# Fitting a nanobody to a cyclin-dependent kinase regulatory subunit

The starting design is a nanobody that lies across the β-strands and neighboring loops of its target, the cyclin-dependent kinases regulatory subunit from Pezizomycotina. All structures and binding outcomes here are computed, and none has been measured.

Target sequence: MEKTSARQRRPRLLTDKERDRLEEFVDLIHYSDRYSDKQYEYRHVMLPKQMLKQIPKDYFDTETGTLKILHEEEWRGLGITQSLGWQHYEIHAPEPHILLFKRPKNFQTNAQ

Starting nanobody: EVQLLESGGGEVQPGGSLRLSCAASGFTVSDAYMSWYRQAPGKQREWVSIIFPGGSTLYAESVKGRFTISRDNAKNTLYLQMSSLRAEDTAVYYCARMSFSSDPDTGTGQTYWGQGTLVTVKP

In silico complex, binder last:
Amino acid sequence: MEKTSARQRRPRLLTDKERDRLEEFVDLIHYSDRYSDKQYEYRHVMLPKQMLKQIPKDYFDTETGTLKILHEEEWRGLGITQSLGWQHYEIHAPEPHILLFKRPKNFQTNAQ
Amino acid sequence: EVQLLESGGGEVQPGGSLRLSCAASGFTVSDAYMSWYRQAPGKQREWVSIIFPGGSTLYAESVKGRFTISRDNAKNTLYLQMSSLRAEDTAVYYCARMSFSSDPDTGTGQTYWGQGTLVTVKP
């Protein structure tokens, strides 16, 4: 179980052309209700399946064919607009269009 | 209209097993993101498990290896097989159709809930 990719690689930002190709999907991104354990709250973010075809190949792990664990700048660049503190933390390979996020349960938004 | 009816709750000794059922109507279970949640007395409702439309499953860490979510598409019914039950599993268990919304930070889309079924694991 591992998820240290944020410190292992630099964010790969989208080019303007890549961002333009993804723009049509932004309003089709969906966010689950939150759920929690003692330490974290969690959320699933569902991308349209056709969107995966337009995401740059560098965002995918070549051995598994699934998305990498994305930096905040990267998943925000895809059009995911959730508040501060969320961390993409795990890949669910059977459903590659769903991103799993967590945030500390007592997190307060620092954007004052 | 969407309806979810849970059954199968009851009292059980530690280490015991129960199978919960959730009969769904008004939608097709295999097209939906179906979940179990639970709420212990005085606690917030917490997620337990989800089965995705494609049939894959995901579990809260506290129940991995002990609980199994499944469905019978011909009966339009969701199940939760619980084993190795512990006192901390005592809760009202809810079947739910997970809702998704295009707005992450305002009121969510409406998650549909069953009425709940009580599971009591005696100390």

Numbering runs sequentially along each chain and follows no antibody scheme.

The binder's CDR3 runs alongside a target strand, with S99 and S101 forming backbone-to-backbone hydrogen bonds to target D33 and Y31. Binder Y33 in CDR1, together with I50, F52 and L58 in CDR2, covers a surface that includes target H44, M46, I98 and L100. The binder's framework residues Y37 and W47 rest against target Y35. This design is the first lead, and each candidate is made from and compared with the current lead.

## S101I and S102V

Binder S101 pairs with the backbone of target Y31, while binder S102 only grazes target D27, I29, H30 and Y31. Is there any binding benefit from S101I with S102V?

None: the pair is a predicted liability and is dropped. No reliable bound arrangement emerges, so there are no new contacts to inspect. The larger, branched side chains may crowd the strand pairing, but neither can be blamed separately.

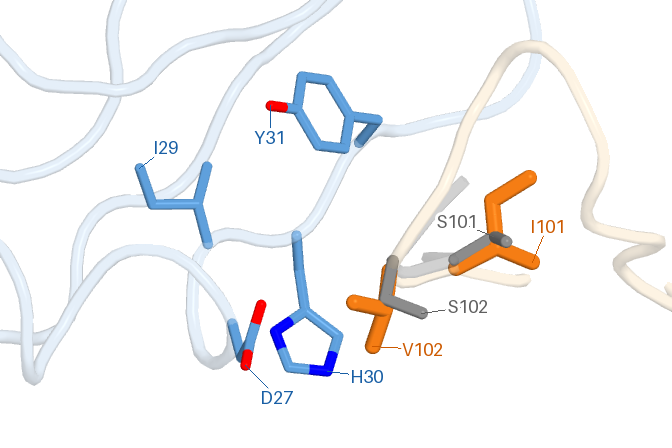
S101I and S102V beside target D27, I29, H30 and Y31, with old side chains in gray, new ones in orange and target residues in blue. The close-ups each come from a single predicted structure, whose polar contacts are dashed; some don't hold up in repeat predictions, and the text doesn't count them.

## Y33F and T108N

Binder Y33 lies against target M46 and I98, and T108 in CDR3 has no lasting contact. Suppose Y33F and T108N are swapped in. Would that be an upgrade for binding?

No, the prediction is more of a wash, and the current lead stays. F33 keeps the same partners, N108 brushes target D33 and R34, and binder F52 gains contact with target H44. The ring at binder position 33 seems to do its job without the hydroxyl.

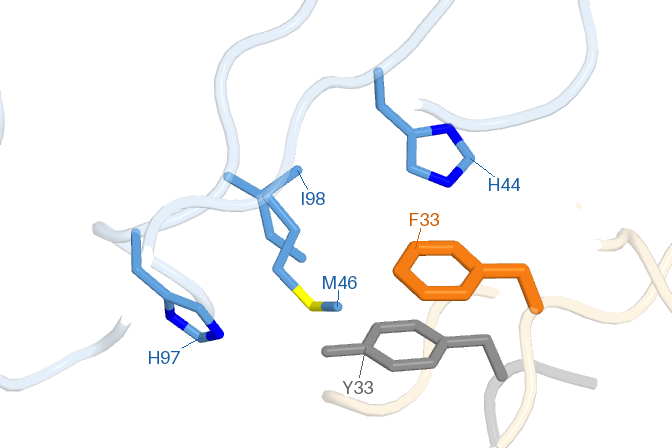
Y33F with target H44, M46, H97 and I98.

## S99N and F100V

Binder S99 pairs with the backbone of target D33, and binder F100 covers target H30, Y31, S32 and M46. Should the candidate with S99N and F100V be considered a downgrade?

No, it is a predicted upgrade and becomes the current lead. N99 keeps the backbone pairing and adds hydrogen bonding and packing with target D33. V100 retains the old ring's partners except target Y31. Elsewhere, binder W47 gains a backbone bond to target S36, binder Y33 and F52 take over from I50 against target H44, and F52 leaves target E95.

Asparagine's amide can donate a hydrogen bond to aspartate, and the smaller valine may let the loop settle. The credit belongs to the pair.

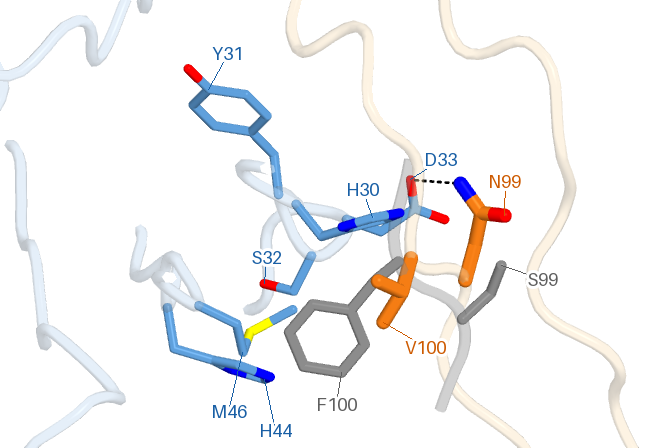
S99N and F100V with target H30, Y31, S32, D33, H44 and M46.

## S101V and P104W

Binder S101 holds the backbone of target Y31. Further along CDR3, P104 nestles against target Y31, T81 and Q82, and its backbone bonds to target R43. With S101V and P104W, does binding match, exceed or fall short of the current lead's?

It falls far short in the prediction, and the candidate cannot be placed on the target with confidence. Trading a compact, rigid proline for tryptophan could distort the loop, and valine could crowd the strand.

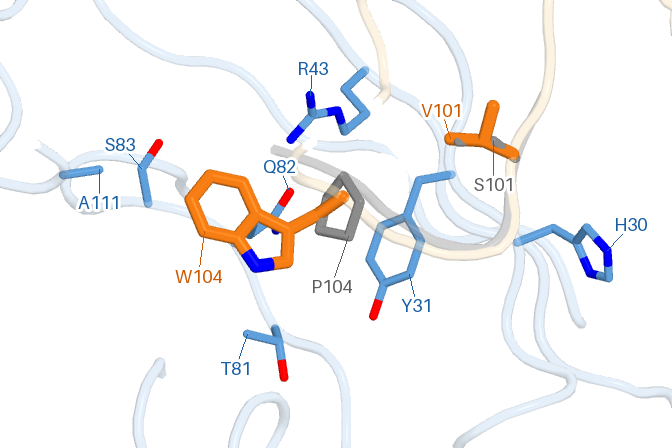
S101V and P104W with target H30, Y31, R43, T81 and Q82.

## S101N

Here only binder S101, the backbone partner of target Y31, changes. Does S101N leave affinity intact?

No, predicted affinity drops sharply, and no dependable complex is modelled. Asparagine has the same backbone groups as serine, so the side chain evidently matters even at a backbone contact. A tight space would fit this result and the earlier ones involving isoleucine and valine.

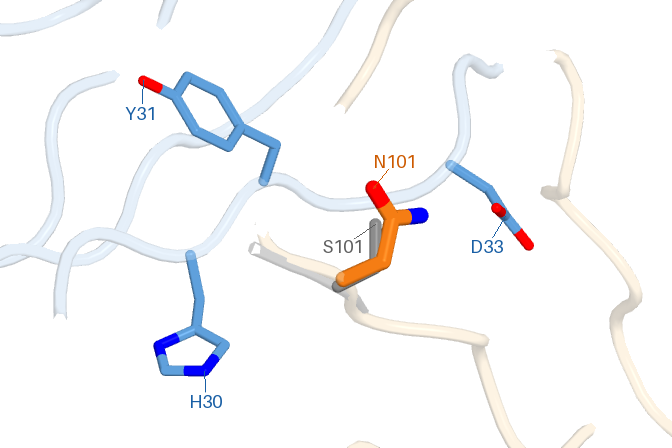
S101N with target H30, Y31 and D33.

## N99P and V100F

Binder N99 hydrogen-bonds to target D33, and binder V100 touches target H30, S32 and M46. Would N99P with V100F disrupt binding?

Yes, predicted binding is severely disrupted, and the binder's placement becomes uncertain. Proline lacks both a backbone NH and asparagine's amide, making it a plausible cause, although phenylalanine returns at the same time.

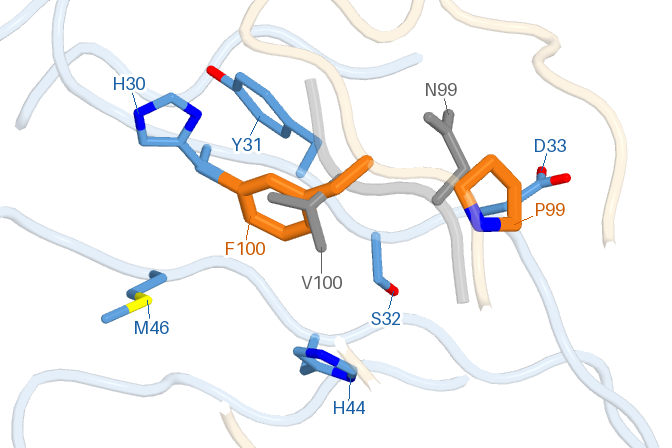
N99P and V100F with target H30, Y31, S32, D33, H44 and M46.

## S102L

Binder S102 makes only glancing contact with target D27, I29, H30 and Y31. Is there any binding benefit from S102L?

No benefit and no harm are predicted, so the current lead stays. Leucine reaches target L28 and H30, while binder L58 loses a contact with target H92. There appears to be room for a larger nonpolar side chain, though filling it brings no clear gain in this candidate.

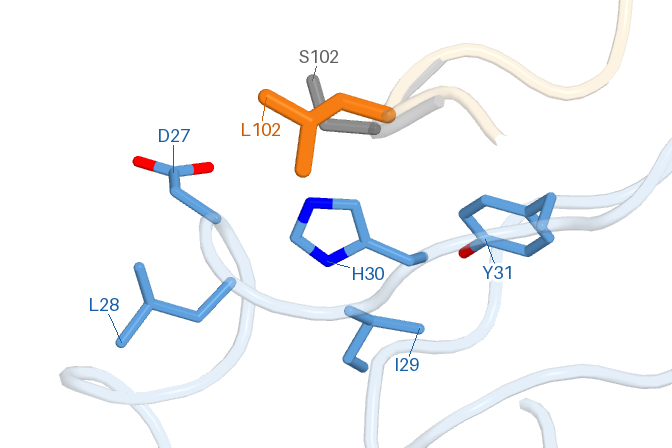
S102L with target D27, L28, I29, H30 and Y31.

## S102D and D105G

Binder S102 skims the target around D27 and H30, and D105 in CDR3 has no steady partner. Suppose S102D and D105G are introduced. Would that be an upgrade?

No, it is a predicted downgrade. D102 skims the same residues, G105 has no steady partner either, and binder V100 loses target M46. Aspartate may be repelled by target D27, or glycine may loosen the loop. This candidate cannot separate the two.

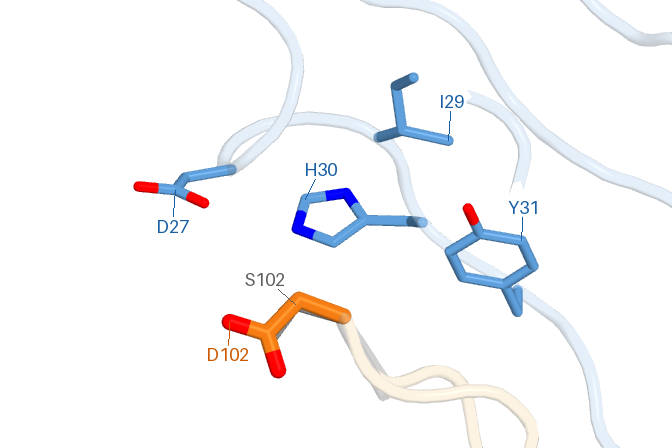
S102D with target D27, I29, H30 and Y31.

## L58I

In the current lead, L58 of CDR2 sits against target H92 and L100. Should L58I be considered a downgrade?

No, it is a large predicted upgrade and is carried forward with S99N and F100V. I58 keeps target L100 and exchanges target H92 for Y35. The binder's framework also engages further: E46 forms a salt bridge with target K38, and W47 settles against target S36 and Y42.

Isoleucine is the same size as leucine but branches nearer the backbone. That shape probably helps the framework seat against the target loop carrying Y35.

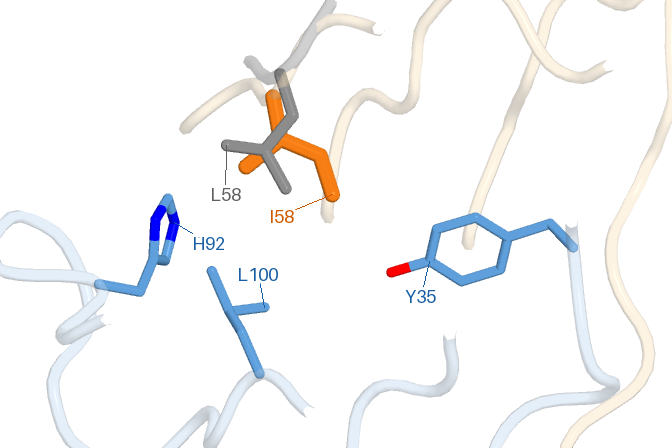
L58I with target Y35, H92 and L100.

## G55A and S101T

G55 in CDR2 just brushes target E95, and binder S101 pairs with target Y31. Does a candidate with G55A and S101T retain, exceed or fall short of the current lead's binding?

Its computed binding falls far short. Both new residues keep the old contacts, yet binder E46 loses its salt bridge and W47 its packing against target S36. The local contacts do not explain so large a drop. Threonine fits the suspicion that position 101 has little room, but alanine could also strain CDR2.

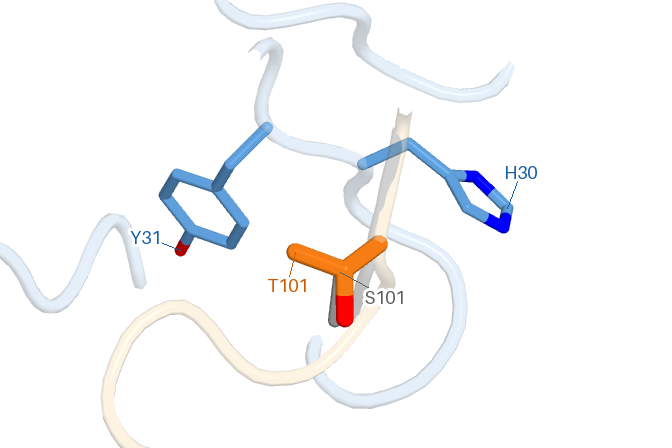
S101T with target H30 and Y31.

## I58H and T111H

Binder I58 touches target Y35 and L100, and T111 in CDR3 hydrogen-bonds to target D33. Do I58H and T111H leave affinity intact?

No, modelled affinity drops steeply. H111 keeps the bond to target D33 and adds packing, while H58 keeps target L100 but trades Y35 for H92. CDR2 makes some new contacts around target H92, E95 and L100, but the losses include binder I50 against target Y35 and binder M98 against target H44. Like leucine before it, the more polar histidine misses target Y35, which may matter, though T111H could share the blame.

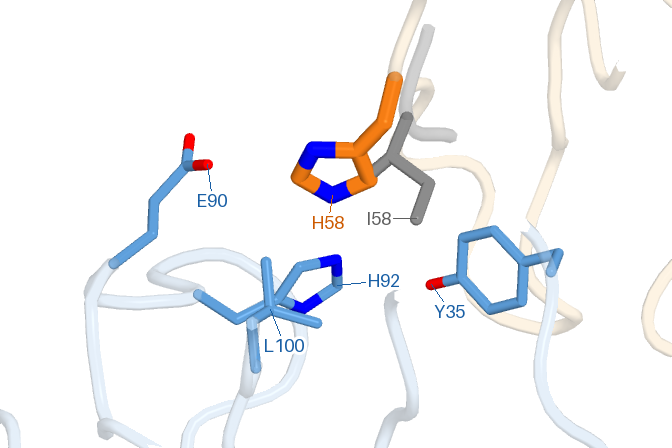
I58H with target Y35, E90, H92 and L100.

## P104L

Binder P104 now rests on target Y31 and Q82, with its backbone bonded to target R43. Would P104L disrupt binding?

Yes, the predicted disruption is large. Leucine gives up those contacts and touches only target T81. Farther away, binder E46 loses its salt bridge, and W47 and I50 lose packing against target S36 and H44, respectively. Proline's ring probably holds CDR3 in a shape that supports the wider interface.

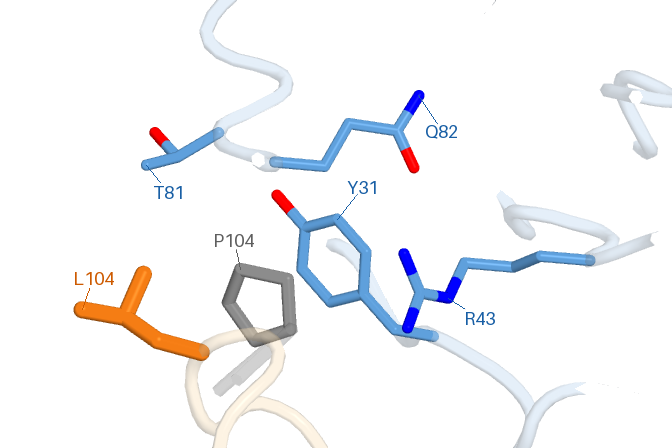
P104L with target Y31, R43, T81 and Q82.

## N99S and V100F

Binder N99 engages target D33, and binder V100 lies against target H30 and M46. Is there any binding benefit from N99S and V100F, which restore the starting residues while keeping I58?

None: the reversal is a major predicted liability, and no trustworthy complex emerges. The starting design does dock with serine and phenylalanine here, so the gain from I58 may depend on the N99 and V100 pair.

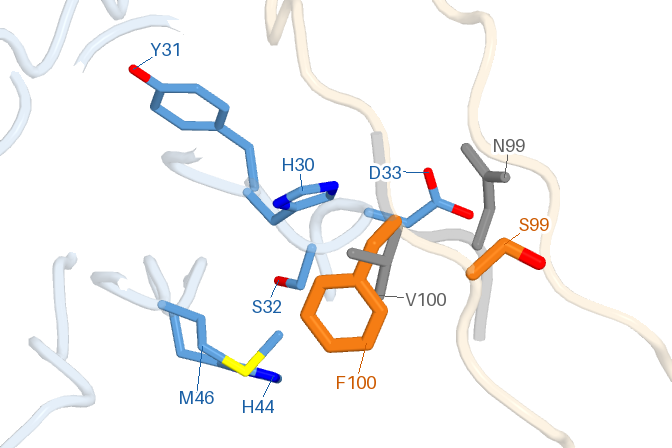
N99S and V100F with target H30, Y31, S32, D33, H44 and M46.

## N99P and V100F alongside I58

The same binder residues are involved, N99 at target D33 and V100 at target H30 and M46. Suppose N99P and V100F are swapped in now that I58 is present. Would that be an upgrade?

No, it is again a large predicted downgrade. This time the contacts are visible: P99 loses the hydrogen bonds and merely grazes target Y31 and D33, F100 keeps only target H30, and binder M98 leaves target H44. This supports the idea that the pair undoes the strand pairing.

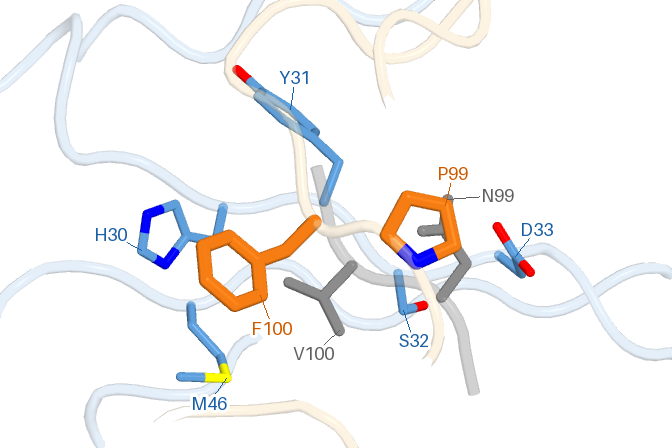
N99P and V100F with target H30, Y31, S32, D33 and M46.

## F52W and T111L

F52 in CDR2 contacts target H44, H92 and I98, and binder T111 hydrogen-bonds to target D33. Should F52W with T111L count as a downgrade?

Yes, a large one in the prediction. W52 keeps its partners, adds a hydrogen bond to target H44 and reaches target L100, and binder N99 gains a backbone bond to target D33. However, L111 scarcely reaches that aspartate, and binder Y33, E46 and S56 lose contacts with target H44, K38 and P94, respectively. The bigger ring may displace its neighbors, or the loss of threonine's hydroxyl may be costly.

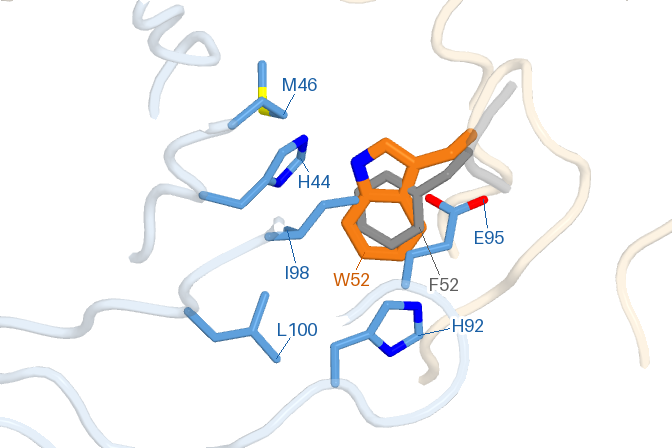
F52W with target H44, M46, H92, E95, I98 and L100.

## Y33F and S102L

Binder Y33 now lies against target H44 and M46, while binder S102 still only skims the target near H30. With Y33F and S102L, does binding match, exceed or fall short of the current lead's?

Predicted binding exceeds it, and both mutations are kept. F33 holds the same partners, L102 meets target L28 and H30, and binder V100 regains target S32. The added nonpolar contact is a plausible reason. Yet each mutation appeared earlier in a candidate that made no clear difference, so the gain may need their combination or the changes adopted since.

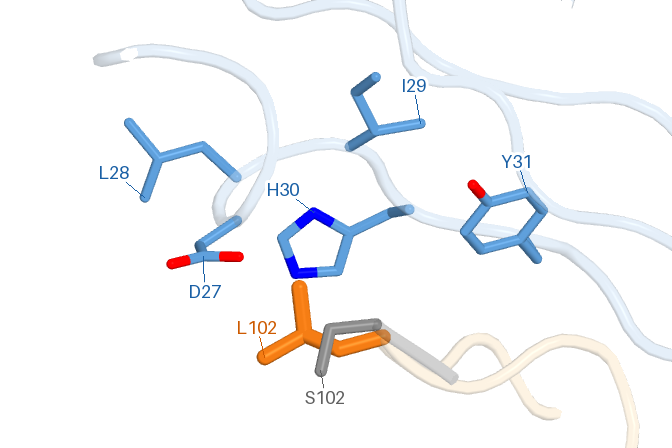
S102L with target D27, L28, I29, H30 and Y31.

## What this target wants from a binder

The best design overall carries Y33F, L58I, S99N, F100V and S102L. It is predicted to bind far better than the start, with a confidently modelled interface.

Final nanobody: EVQLLESGGGEVQPGGSLRLSCAASGFTVSDAFMSWYRQAPGKQREWVSIIFPGGSTIYAESVKGRFTISRDNAKNTLYLQMSSLRAEDTAVYYCARMNVSLDPDTGTGQTYWGQGTLVTVKP

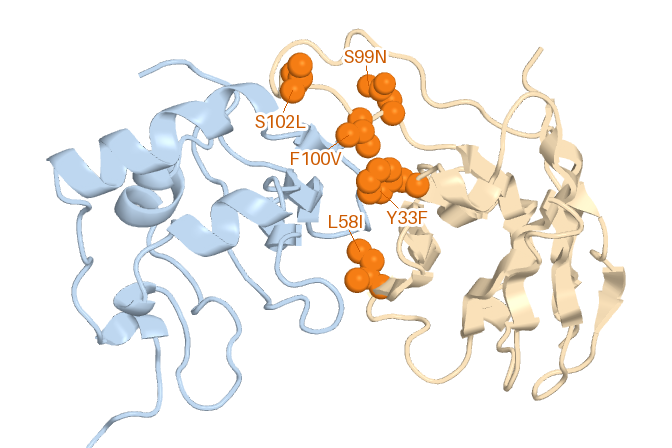
The whole final complex, with the target in pale blue, the binder in pale orange and side chains that differ from the start as orange spheres.

The predictions favor a CDR3 that pairs its backbone with target Y31 and D33. In the binder, that means asparagine at 99 together with valine at 100, a small serine at 101 and a rigid proline at 104. Binder T111 offers target D33 a further polar partner, and leucine at 102 can reach target L28 and H30.

Across the target's sheet, they favor nonpolar side chains of the appropriate shape. Isoleucine at binder position 58 spans target Y35 and L100, and phenylalanines at 33 and 52 cover target H44, M46, H92 and I98. Binder S56 adds hydrogen bonds to target H92 and E95, while framework Y37, W47 and E46 hold the target loop from Y35 to K38.

The predictions argue most directly against asparagine at binder position 101 and leucine at 104. Evidence from paired mutations also discourages other larger residues at 101, proline or serine at 99 with phenylalanine at 100, S102D with D105G, and replacing T111 alongside I58H or F52W. Added contacts alone do not ensure better predicted binding: the favored designs keep both the CDR3 strand pairing and the framework seated.